Q: The site on NapD, a protein from Planctomycetota, is largely helical and mixes acidic side chains with aromatic ones. How can an antibody Fv cover the rings without stranding the charges away from water?

Target sequence: MPTSGLVITFESEISDRDELLRLLRADPMITVGVVQDNKCAIVLESDSKQQDREYWEWIRSLAGVADLQVAFIGFEEGPESEPPA

Starting Fv: VH: EVQLQESGPSLVKPSQTLSLTCSVTGDKVSNYFWSWIRKFPGNKLEYMGYITPRGIAAYHPSLKSRISITRDTSKNQHYLQLSSVTTEDTATYYCANLFLGYWGEGTLVTVSA VL: DIVLTQSPATLSVTPGDSVSLSCRASQSISNSLHWYQQKSHESPRLLIKYANKRLSGIPSRFSGSGSGTDFTLSINSVETEDFGMYFCQQGPLTSSTFGGGTKLEIK

Computed backbone of the complex, before any changes:
């Protein structure tokens, strides 16, 4: 099962952040870290690479998300692992 | 290979609830995001809403008061309900995974007295 | 809300012609634009994701370009199976919208 470490950068609007965090916390595949400055680390544990990609696009689409950065992908280690071009 | 099939009534009377089923074969319904899209006469496509792999639904704001998207993992199906329909809801309804480009065949629903 | 405007509404061509279909967004959507083909009596078929990434199995005569607000689907040397409707779609999921479509028809 893939594991992704993701970093959310929030938009500056505070009211959107609370609803966003509630939505993310409602999903058992997502573990939400604490908010520091305008960023929040999350861990996504999904059922497949395809489900990871759908979740990444979904999170990017949510109101209050300015950016989503993939910090690591846990189980894809190997000689083919490399930084995105 | 994942395949999608819409089913439900082709004729619904105004003020009734439109109920459609999307049957998923080839993989589990819980493995994907699923969307509902409709095509009006005149070829206008409208995005209606989605359901997540964990069963959390979200809806287009214009439909939010009338729409429900749900699923049954034991039947490997997901569902659209649209209440208080009018003739303006006449359309071909599709279930889809928009990320992979998987679409059902579509089902025409006519709302008529 | 984002509005996608497709032009022209109808494009009449002879097989072998090269054509360009336009989609313009009402505000910047970066590269979050996708192209579909829908032939008569068929479901939409995804051709291009993220402005220019052609899906596996899509003929190389299809290509996409653009970013921001102005996007183009190009078909180099149209074939008879290419006639039909073409739609652009803006992602992401929660704000997804579709353009009004361009009909590609035989002259």
């Amino acid at each position: 099962m893939p594991t992704s470490g993701l970093v959310i950068t929030f938009e500056s609007e505070i009211s959107d952040r609370d609803e966003l965090l509630r939505l993310l916390r409602a999903d058992p595949m997502i573990t939400v870290g604490v908010v520091q400055d305008n960023k929040c680390a999350i861990v996504l544990e999904s059922d497949s690479k395809q489900q990871d990609r759908e979740y990444w696009e979904w999170i990017r689409s949510l109101a209050g998300v300015a950016d989503l950065q993939v910090a690591f992908i846990g189980f894809e280690e190997g000689p083919e692992s490399e930084p995105p071009a | 290979e994942v395949q999608l099939q819409e089913s439900g009534p082709s004729l619904v009377k105004p003020s009734q609830t439109l109920s459609l089923t999307c049957s998923v074969t080839g993989d589990k319904v819980s493995n994907y995001f699923w969307s509902w899209i409709r095509k009006f006469p005149g070829n206008k496509l409208e995005y209606m809403g989605y359901i997540t792999p964990r069963g959390i639904a979200a809806y287009h704001p214009s439909l939010k008061s009338r729409i429900s998207i749900t699923r049954d993992t034991s039947k490997n199906q997901h569902y659209l309900q649209l209440s208080s329909v009018t003739t303006e809801d006449t359309a071909t309804y599709y279930c889809a995974n928009l990320f992979l480009g998987y679409w059902g065949e579509g089902t025409l629903v006519t709302v008529s007295a | 809300d984002i509005v996608l405007t497709q032009s022209p509404a109808t494009l009449s061509v002879t097989p072998g012609d090269s054509v360009s279909l336009s989609c313009r967004a009402s505000q910047s959507i970066s590269n979050s634009l996708h192209w579909y083909q829908q032939k008569s009596h068929e479901s939409p078929r995804l051709l291009i994701k993220y402005a220019n990434k052609r899906l596996s199995g899509i003929p190389s005569r299809f290509s996409g370009s653009g970013s921001g607000t102005d996007f183009t689907l190009s078909i180099n040397s149209v074939e008879t199976e290419d006639f039909g409707m073409y739609f652009c779609q803006q992602g992401p999921l929660t704000s997804s919208t579709f353009g009004g479509g361009t009909k590609l028809e035989i002259k």

A: Each replacement probes that balance. All structures and binding effects here come from computer prediction, not experiment. Numbering is sequential along each chain; antibody residues carry VH or VL, and the rest are the target's.

Q: VH Pro53 rests against Gln51 and Tyr55, and VH Asn97 hydrogen-bonds to Glu54. Does VH p.Pro53Asp with VH p.Asn97Thr sacrifice binding strength?

A: Yes, predicted strength drops sharply, and no reliable pose emerges. Aspartate may be unwelcome on this acidic surface, and threonine may not reach Glu54.

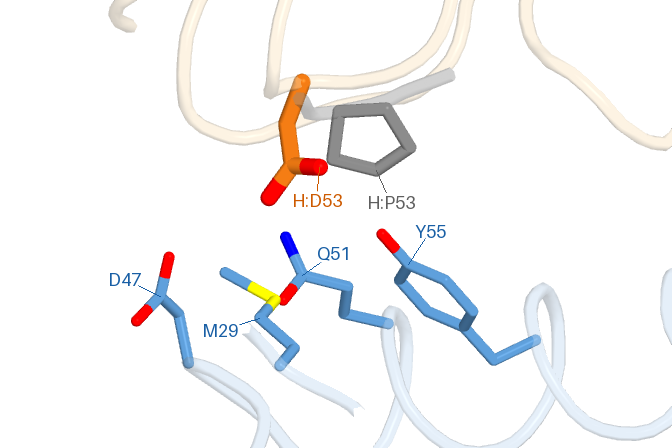
VH p.Pro53Asp overlaid on the earlier pose near Gln51 and Tyr55, with the old side chain gray, the new orange and the target blue. These views use one predicted model apiece and draw its polar contacts as dashes; the text goes by what most predictions agree on, which may be fewer bonds.

Q: VH Arg54 lies along Asp27, Pro28 and Met29, and VL Tyr50 hydrogen-bonds to Glu57. What happens with VH p.Arg54Asp and VL p.Tyr50Leu?

A: Predicted binding decreases greatly, leaving the placement uncertain. Aspartate could repel Asp27, and leucine has no hydroxyl for Glu57.

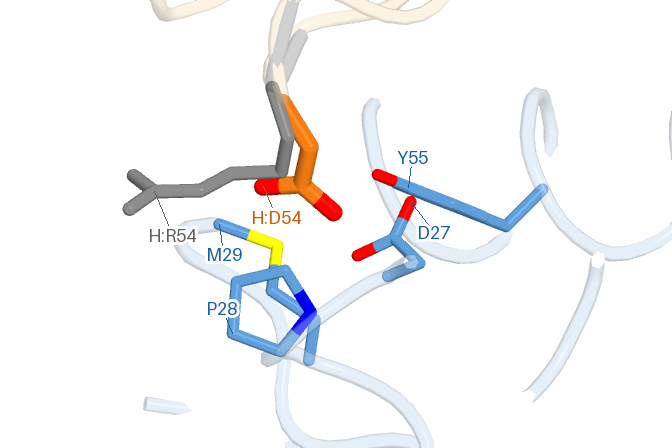
VH p.Arg54Asp overlaid on the earlier pose near Asp27, Pro28 and Met29.

Q: VH Tyr50 contacts and hydrogen-bonds to Trp58, while VH Phe99 covers Glu54 and Glu57. Can VH p.Tyr50Met with VH p.Phe99Leu out-bind the current lead?

A: No, it is predicted to fall far short, with no dependable pose. Flexible aliphatic chains may substitute poorly for two flat rings.

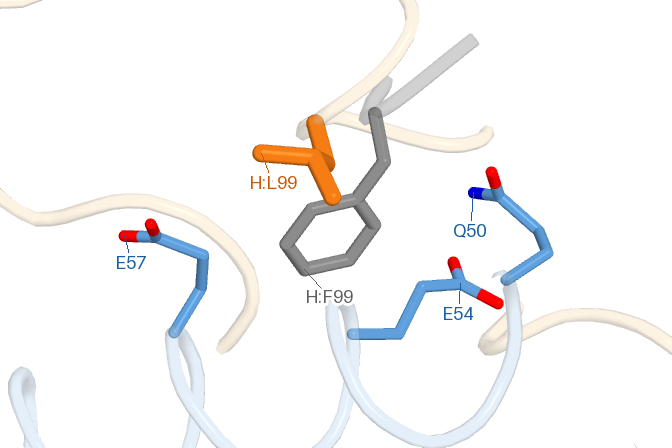
VH p.Phe99Leu beside Gln50, Glu54 and Glu57.

Q: VH Phe33 touches Glu54, Tyr55 and Trp58, and its backbone bonds to Glu54. Would VH p.Phe33Leu, with VH p.Pro53Tyr beside Gln51 and Tyr55, make binding worse or better?

A: Much worse, as modelled, and the docking is unresolved. Leucine probably covers less of the aromatic patch, while tyrosine may crowd proline's niche.

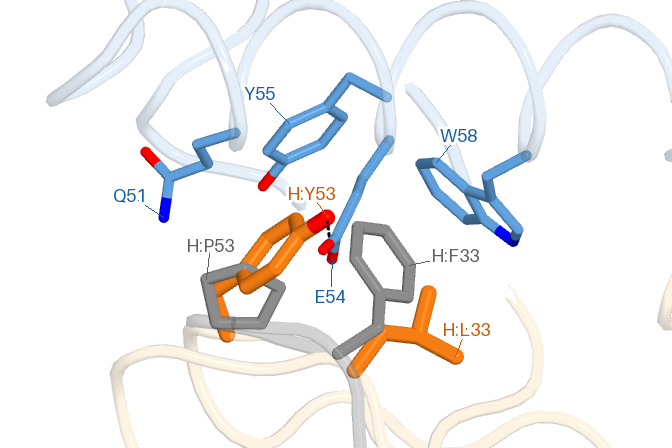
VH p.Pro53Tyr and VH p.Phe33Leu among Gln51, Glu54, Tyr55 and Trp58.

Q: Back at the rings contacting Trp58 and the glutamates, VH p.Tyr50Phe with VH p.Phe99Val: keep or toss?

A: Toss; predicted binding worsens greatly, without a trustworthy pose. The missing hydroxyl or valine's smaller surface could be responsible.

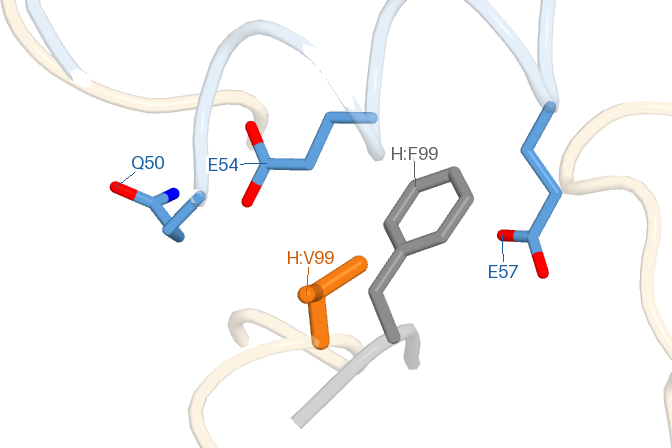
VH p.Phe99Val beside Gln50, Glu54 and Glu57.

Q: VH Tyr32 grazes Gln50 and Glu54, VH Thr52 meets Trp58, and VL Leu93 brushes Ser61. True or false: VH p.Tyr32Ile, VH p.Thr52Val and VL p.Leu93Ala together favor binding.

A: False; they are predicted to disfavor it strongly, and no firm pose forms. Such modest original contacts don't explain the loss.

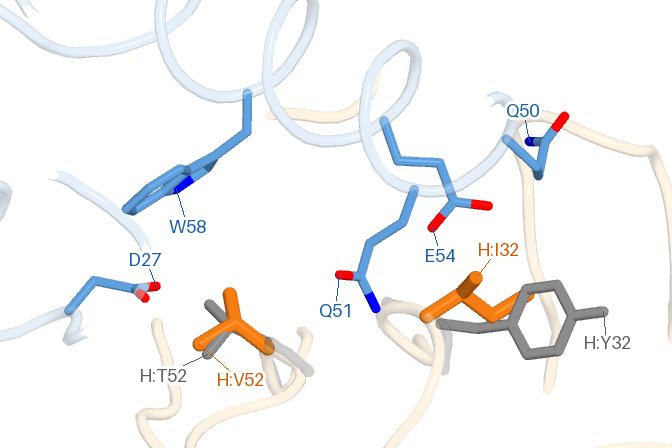
VH p.Tyr32Ile and VH p.Thr52Val overlaid on the earlier pose near Gln50, Glu54 and Trp58.

Q: VL Pro92 sits against Ser61, and VH Pro53 against Gln51 and Tyr55. Does VH p.Pro53Lys with VL p.Pro92Val cost strength?

A: Yes, heavily in the prediction, which settles on no clear arrangement. Removing both prolines may loosen the loops.

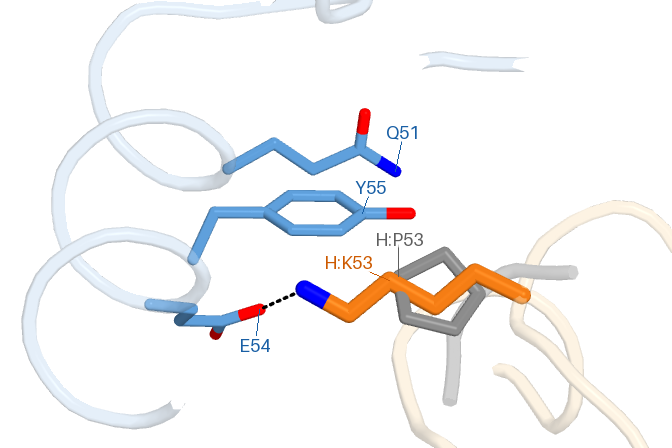
VH p.Pro53Lys beside Gln51, Glu54 and Tyr55.

Q: Suppose VH p.Thr52Lys and VH p.Asn97Lys replace the contacts with Trp58 and Glu54, respectively. What happens to binding?

A: It is expected to decrease steeply, with no credible pose. Despite the nearby acids, long charged chains may not fit these central positions.

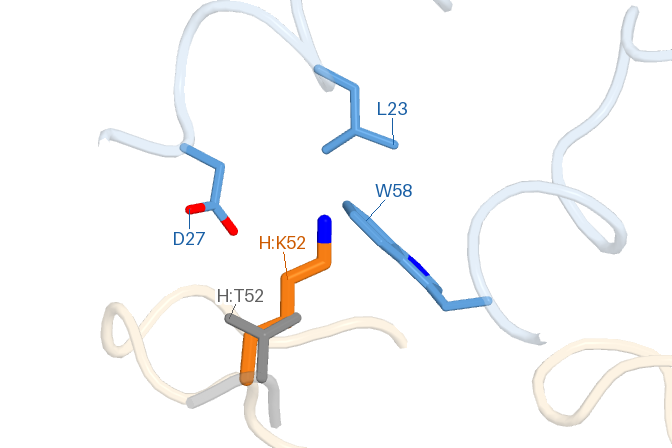
VH p.Thr52Lys overlaid on the earlier pose near Leu23, Asp27 and Trp58.

Q: VH Ile56 leans on Ala26 and Asp27, and VH Phe99 on the glutamates. Can VH p.Ile56Ser with VH p.Phe99Ile beat the current lead?

A: No, it falls short in the prediction, and its position is uncertain. Both replacements shrink nonpolar side chains, probably weakening the packing.

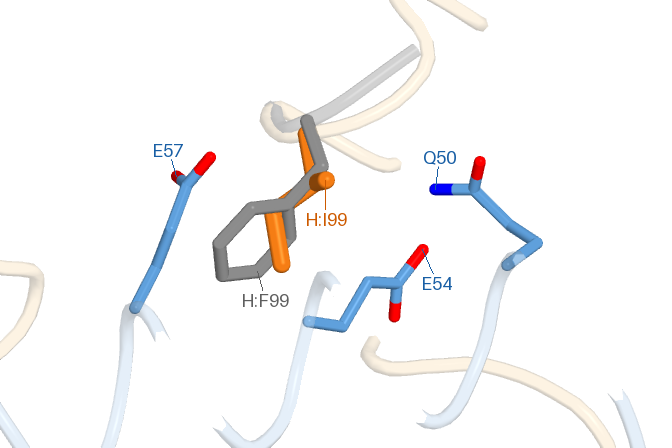
VH p.Phe99Ile overlaid on the earlier pose near Gln50, Glu54 and Glu57.

Q: VH Asn31 bonds to Gln51 through its backbone, and VL Leu93 only skims Ser61. Would VH p.Asn31Tyr with VL p.Leu93His be worse or better?

A: Far better, as computed, making this the current lead. VH Tyr31 keeps the backbone bond and reaches Asp47. VL His93 nestles against Glu54 and Glu57, forming hydrogen bonds with both, while VL Pro92 gains Glu57 and VL Thr94 gains Trp58. A polar ring plausibly suits this helix by combining packing with hydrogen bonding, though either replacement could contribute.

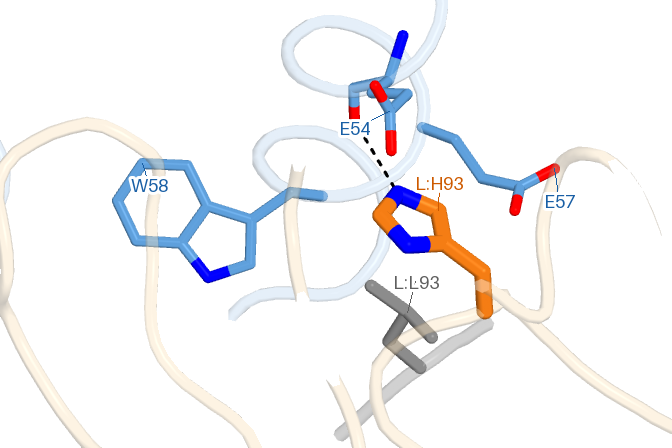
VL p.Leu93His beside Glu54, Glu57 and Trp58.

Q: VH Thr52 touches Trp58, and VL Pro92 now spans Glu57 and Ser61. VH p.Thr52Tyr with VL p.Pro92His: keep or toss?

A: Toss; modelled binding is much poorer. VH Tyr52 adds contact with Tyr55, but VL His92 loses Glu57, and VH Phe33 loses its backbone bond to Glu54. The added bulk may displace neighbors.

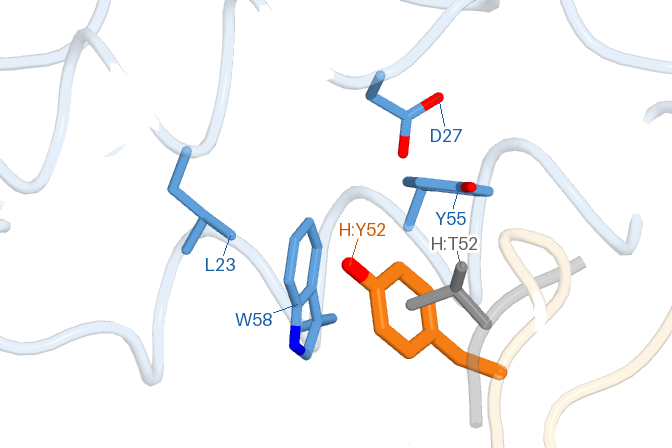
VH p.Thr52Tyr among Leu23, Asp27, Tyr55 and Trp58.

Q: VH Phe99 here contacts Gln50, Arg53, Glu54 and Glu57. True or false: VH p.Phe99Arg, with VH p.Thr52Ile beside Trp58, favors binding.

A: False; the predicted penalty is large. VH Arg99 forms a salt bridge with Glu54 and bonds to Gln50, but approaches the like-charged Arg53. The pose shifts, VH Ile52 leaves Trp58, and VH Tyr31 loses its contacts. The bridge apparently cannot repay that disruption.

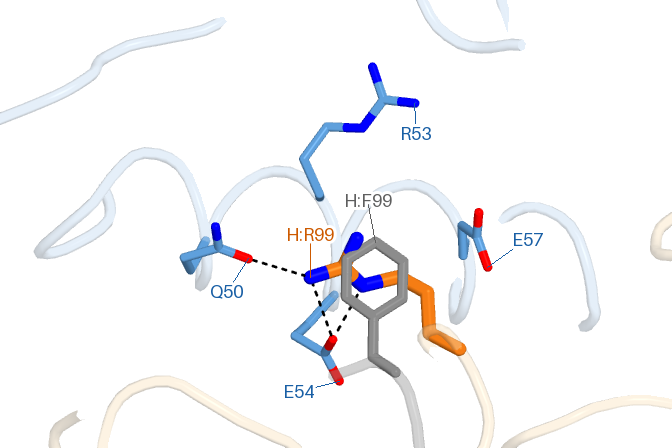
VH p.Phe99Arg among Gln50, Arg53, Glu54 and Glu57.

Q: VH Tyr31 touches Asp47 and bonds to Gln51, while VL Thr94 meets Trp58. Does VH p.Tyr31Asp with VL p.Thr94Ser sacrifice strength?

A: Yes, predicted strength falls. VH Asp31 keeps the backbone bond but probably repels Asp47. VL Ser94 bonds to Ser61, yet VL His93 loses its hydrogen bonds to the helix.

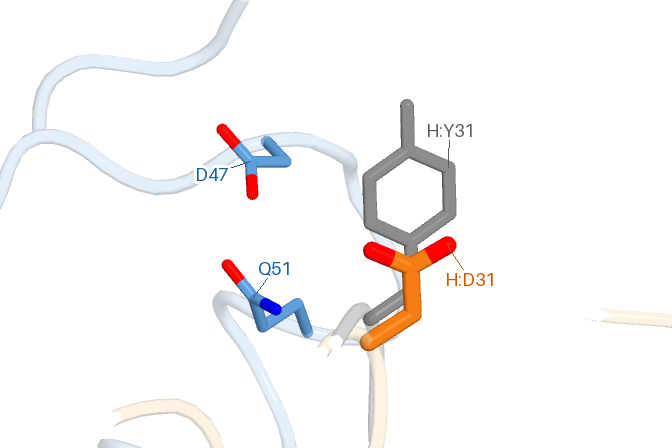
VH p.Tyr31Asp beside Asp47 and Gln51.

Q: VH Arg54 still lines Asp27, Pro28 and Met29, and VL Ser32 has no steady partner. What follows from VH p.Arg54Ser with VL p.Ser32Asn?

A: Predicted binding increases, and this becomes the current lead. VH Ser54 hydrogen-bonds to Asp27 and Tyr55 while still touching Pro28, and VL Asn32 bonds to the Ser61 backbone. VH Tyr31 moves to Ser48, and VH Ser30 takes over the Gln51 bond. Short, neutral donors seem to fit these edges well.

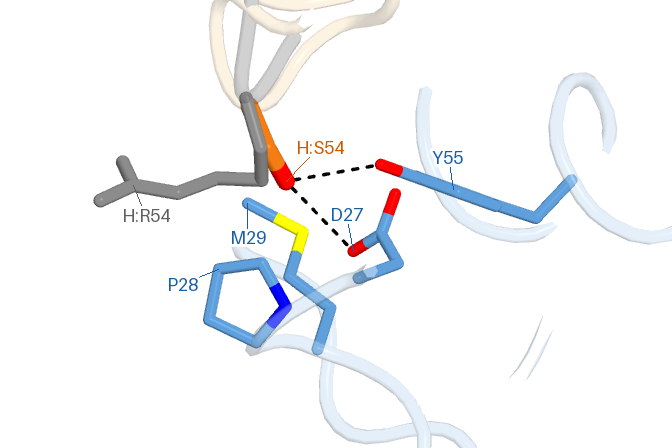
VH p.Arg54Ser among Asp27, Pro28, Met29 and Tyr55.

Q: With VH Tyr31 against Ser48, and VL Asn32 and VL Pro92 both bonded to Ser61, can VH p.Tyr31Asn, VL p.Asn32Ser and VL p.Pro92Tyr out-bind the current lead?

A: No, the candidate is predicted to trail it. VL Tyr92 reaches Glu57, but both Ser61 bonds vanish, and VH Asn31 only brushes the target. VH Ser30 also releases Gln51, so lost hydrogen bonds are a likely cause.

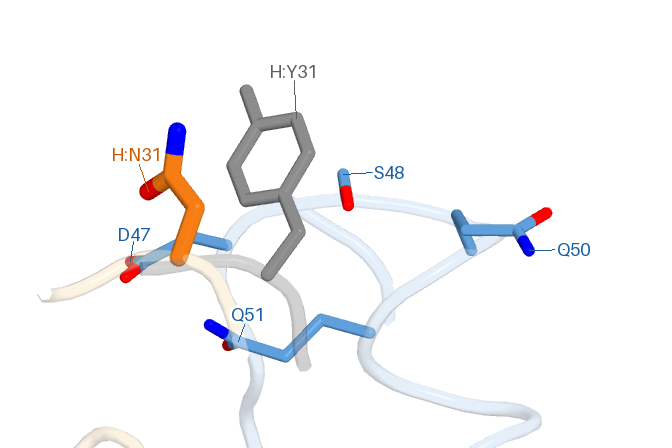
VH p.Tyr31Asn near Asp47, Ser48, Gln50 and Gln51.

Q: VH Tyr31 touches Ser48, VH Thr52 now grazes Asp27 and Tyr55, and VH Phe99 covers Glu54, Glu57 and Trp58. Would VH p.Tyr31Asn, VH p.Thr52Leu and VH p.Phe99Arg be worse or better?

A: Worse, by prediction. VH Asn31 bonds to Ser48, VH Leu52 meets Tyr55 and Trp58, and VH Arg99 bridges to Glu54. However, VH position 99 loses Trp58 and VH Phe33 loses Tyr55, suggesting that those ring contacts matter more.

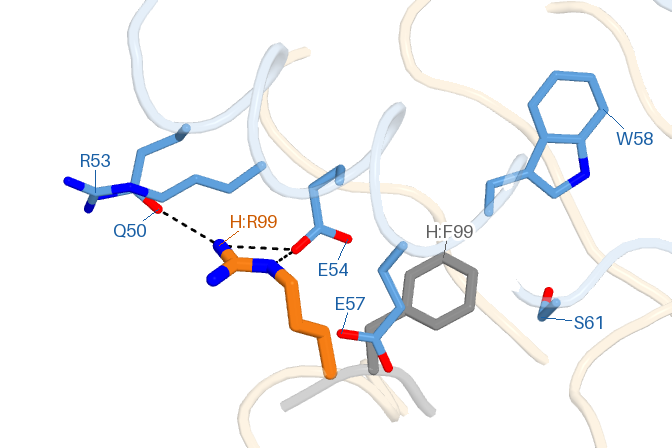
VH p.Phe99Arg near Gln50, Arg53, Glu54, Glu57 and Trp58.

Q: VH Ser30 has its backbone bond to Gln51, and VH Tyr31 its Ser48 contact. VH p.Ser30Thr with VH p.Tyr31Asn: keep or toss?

A: Either; predicted binding is about the same, so the current lead stays. VH Thr30 preserves the bond, while VH Asn31 bonds to Ser48 and touches Gln50. The tyrosine therefore looks dispensable in this setting.

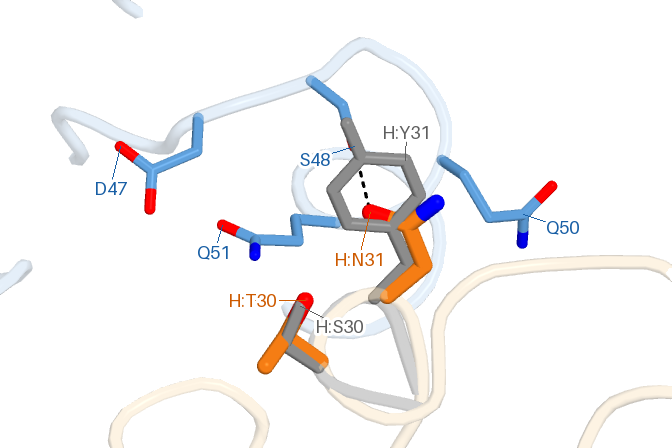
VH p.Tyr31Asn and VH p.Ser30Thr near Ser48, Gln50 and Gln51.

Q: VH Ala58 has no stable contact, VH Leu100 skims Gln50 and Glu54, and VL Pro92 bonds to Ser61 through its backbone. True or false: VH p.Ala58Glu, VH p.Leu100Lys and VL p.Pro92Lys favor binding.

A: True, as modelled, and all three carry forward. VH Glu58 pairs with Arg22 and touches Leu23, despite nearby Glu19. VH Lys100 pairs with Glu54, and VL Lys92 with Glu11. These salt bridges probably help because they leave the aromatic center intact, though their separate contributions are unknown.

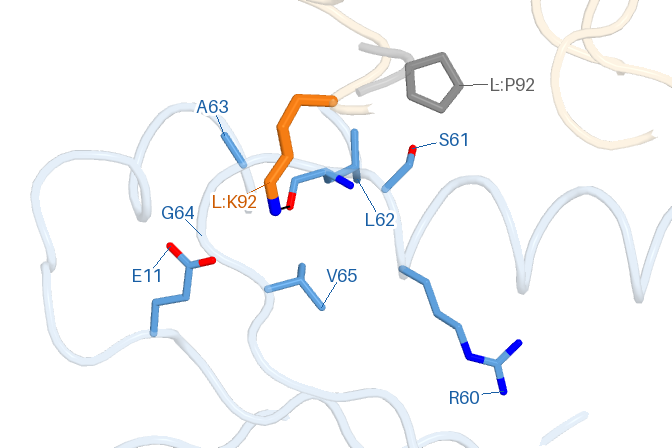
VL p.Pro92Lys near Glu11, Ser61 and Leu62.

Q: Which design comes out best overall?

A: That last candidate, predicted to bind far better than the start. It carries VH p.Asn31Tyr, p.Arg54Ser, p.Ala58Glu and p.Leu100Lys, plus VL p.Ser32Asn, p.Pro92Lys and p.Leu93His.

Final Fv: VH: EVQLQESGPSLVKPSQTLSLTCSVTGDKVSYYFWSWIRKFPGNKLEYMGYITPSGIAEYHPSLKSRISITRDTSKNQHYLQLSSVTTEDTATYYCANLFKGYWGEGTLVTVSA VL: DIVLTQSPATLSVTPGDSVSLSCRASQSISNNLHWYQQKSHESPRLLIKYANKRLSGIPSRFSGSGSGTDFTLSINSVETEDFGMYFCQQGKHTSSTFGGGTKLEIK

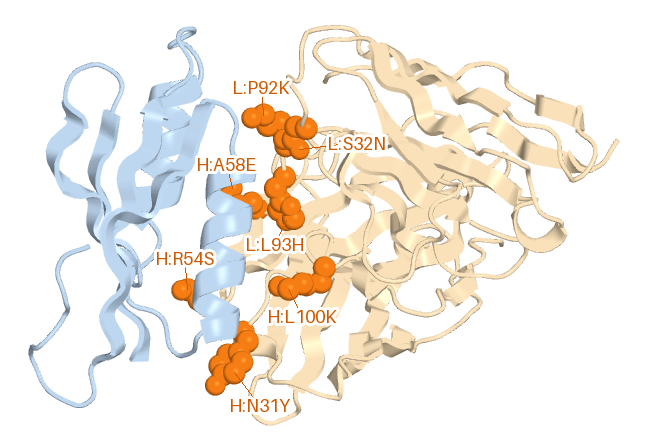
The final complex, with the target pale blue, the binder pale orange and side chains that differ from the start as orange spheres.

Q: What does this target want from a binder?

A: The predictions favor rings at VH Phe33, VH Tyr50 and VH Phe99 around Trp58, with compact VH Thr52 and VH Pro53 nearby. They favor hydrogen bonds from VH Ser54 to Asp27 and Tyr55, VH Asn97 to Glu54, and VL Tyr50 to Glu57. VL His93 and VL Asn32 arrive with gains, though neither is a main contact in the final model.

Around that center, the predictions favor matched charges: VH Glu58 for Arg22, and lysines at VH 100, VL 92 and VL 49 for Glu54, Glu11 and Glu57. They discourage aspartate facing Asp27 or Asp47, extra bulk at VH 52 or VH 53, and giving up the central rings, even for a salt bridge. Because replacements come in groups, each single-position preference remains an inference.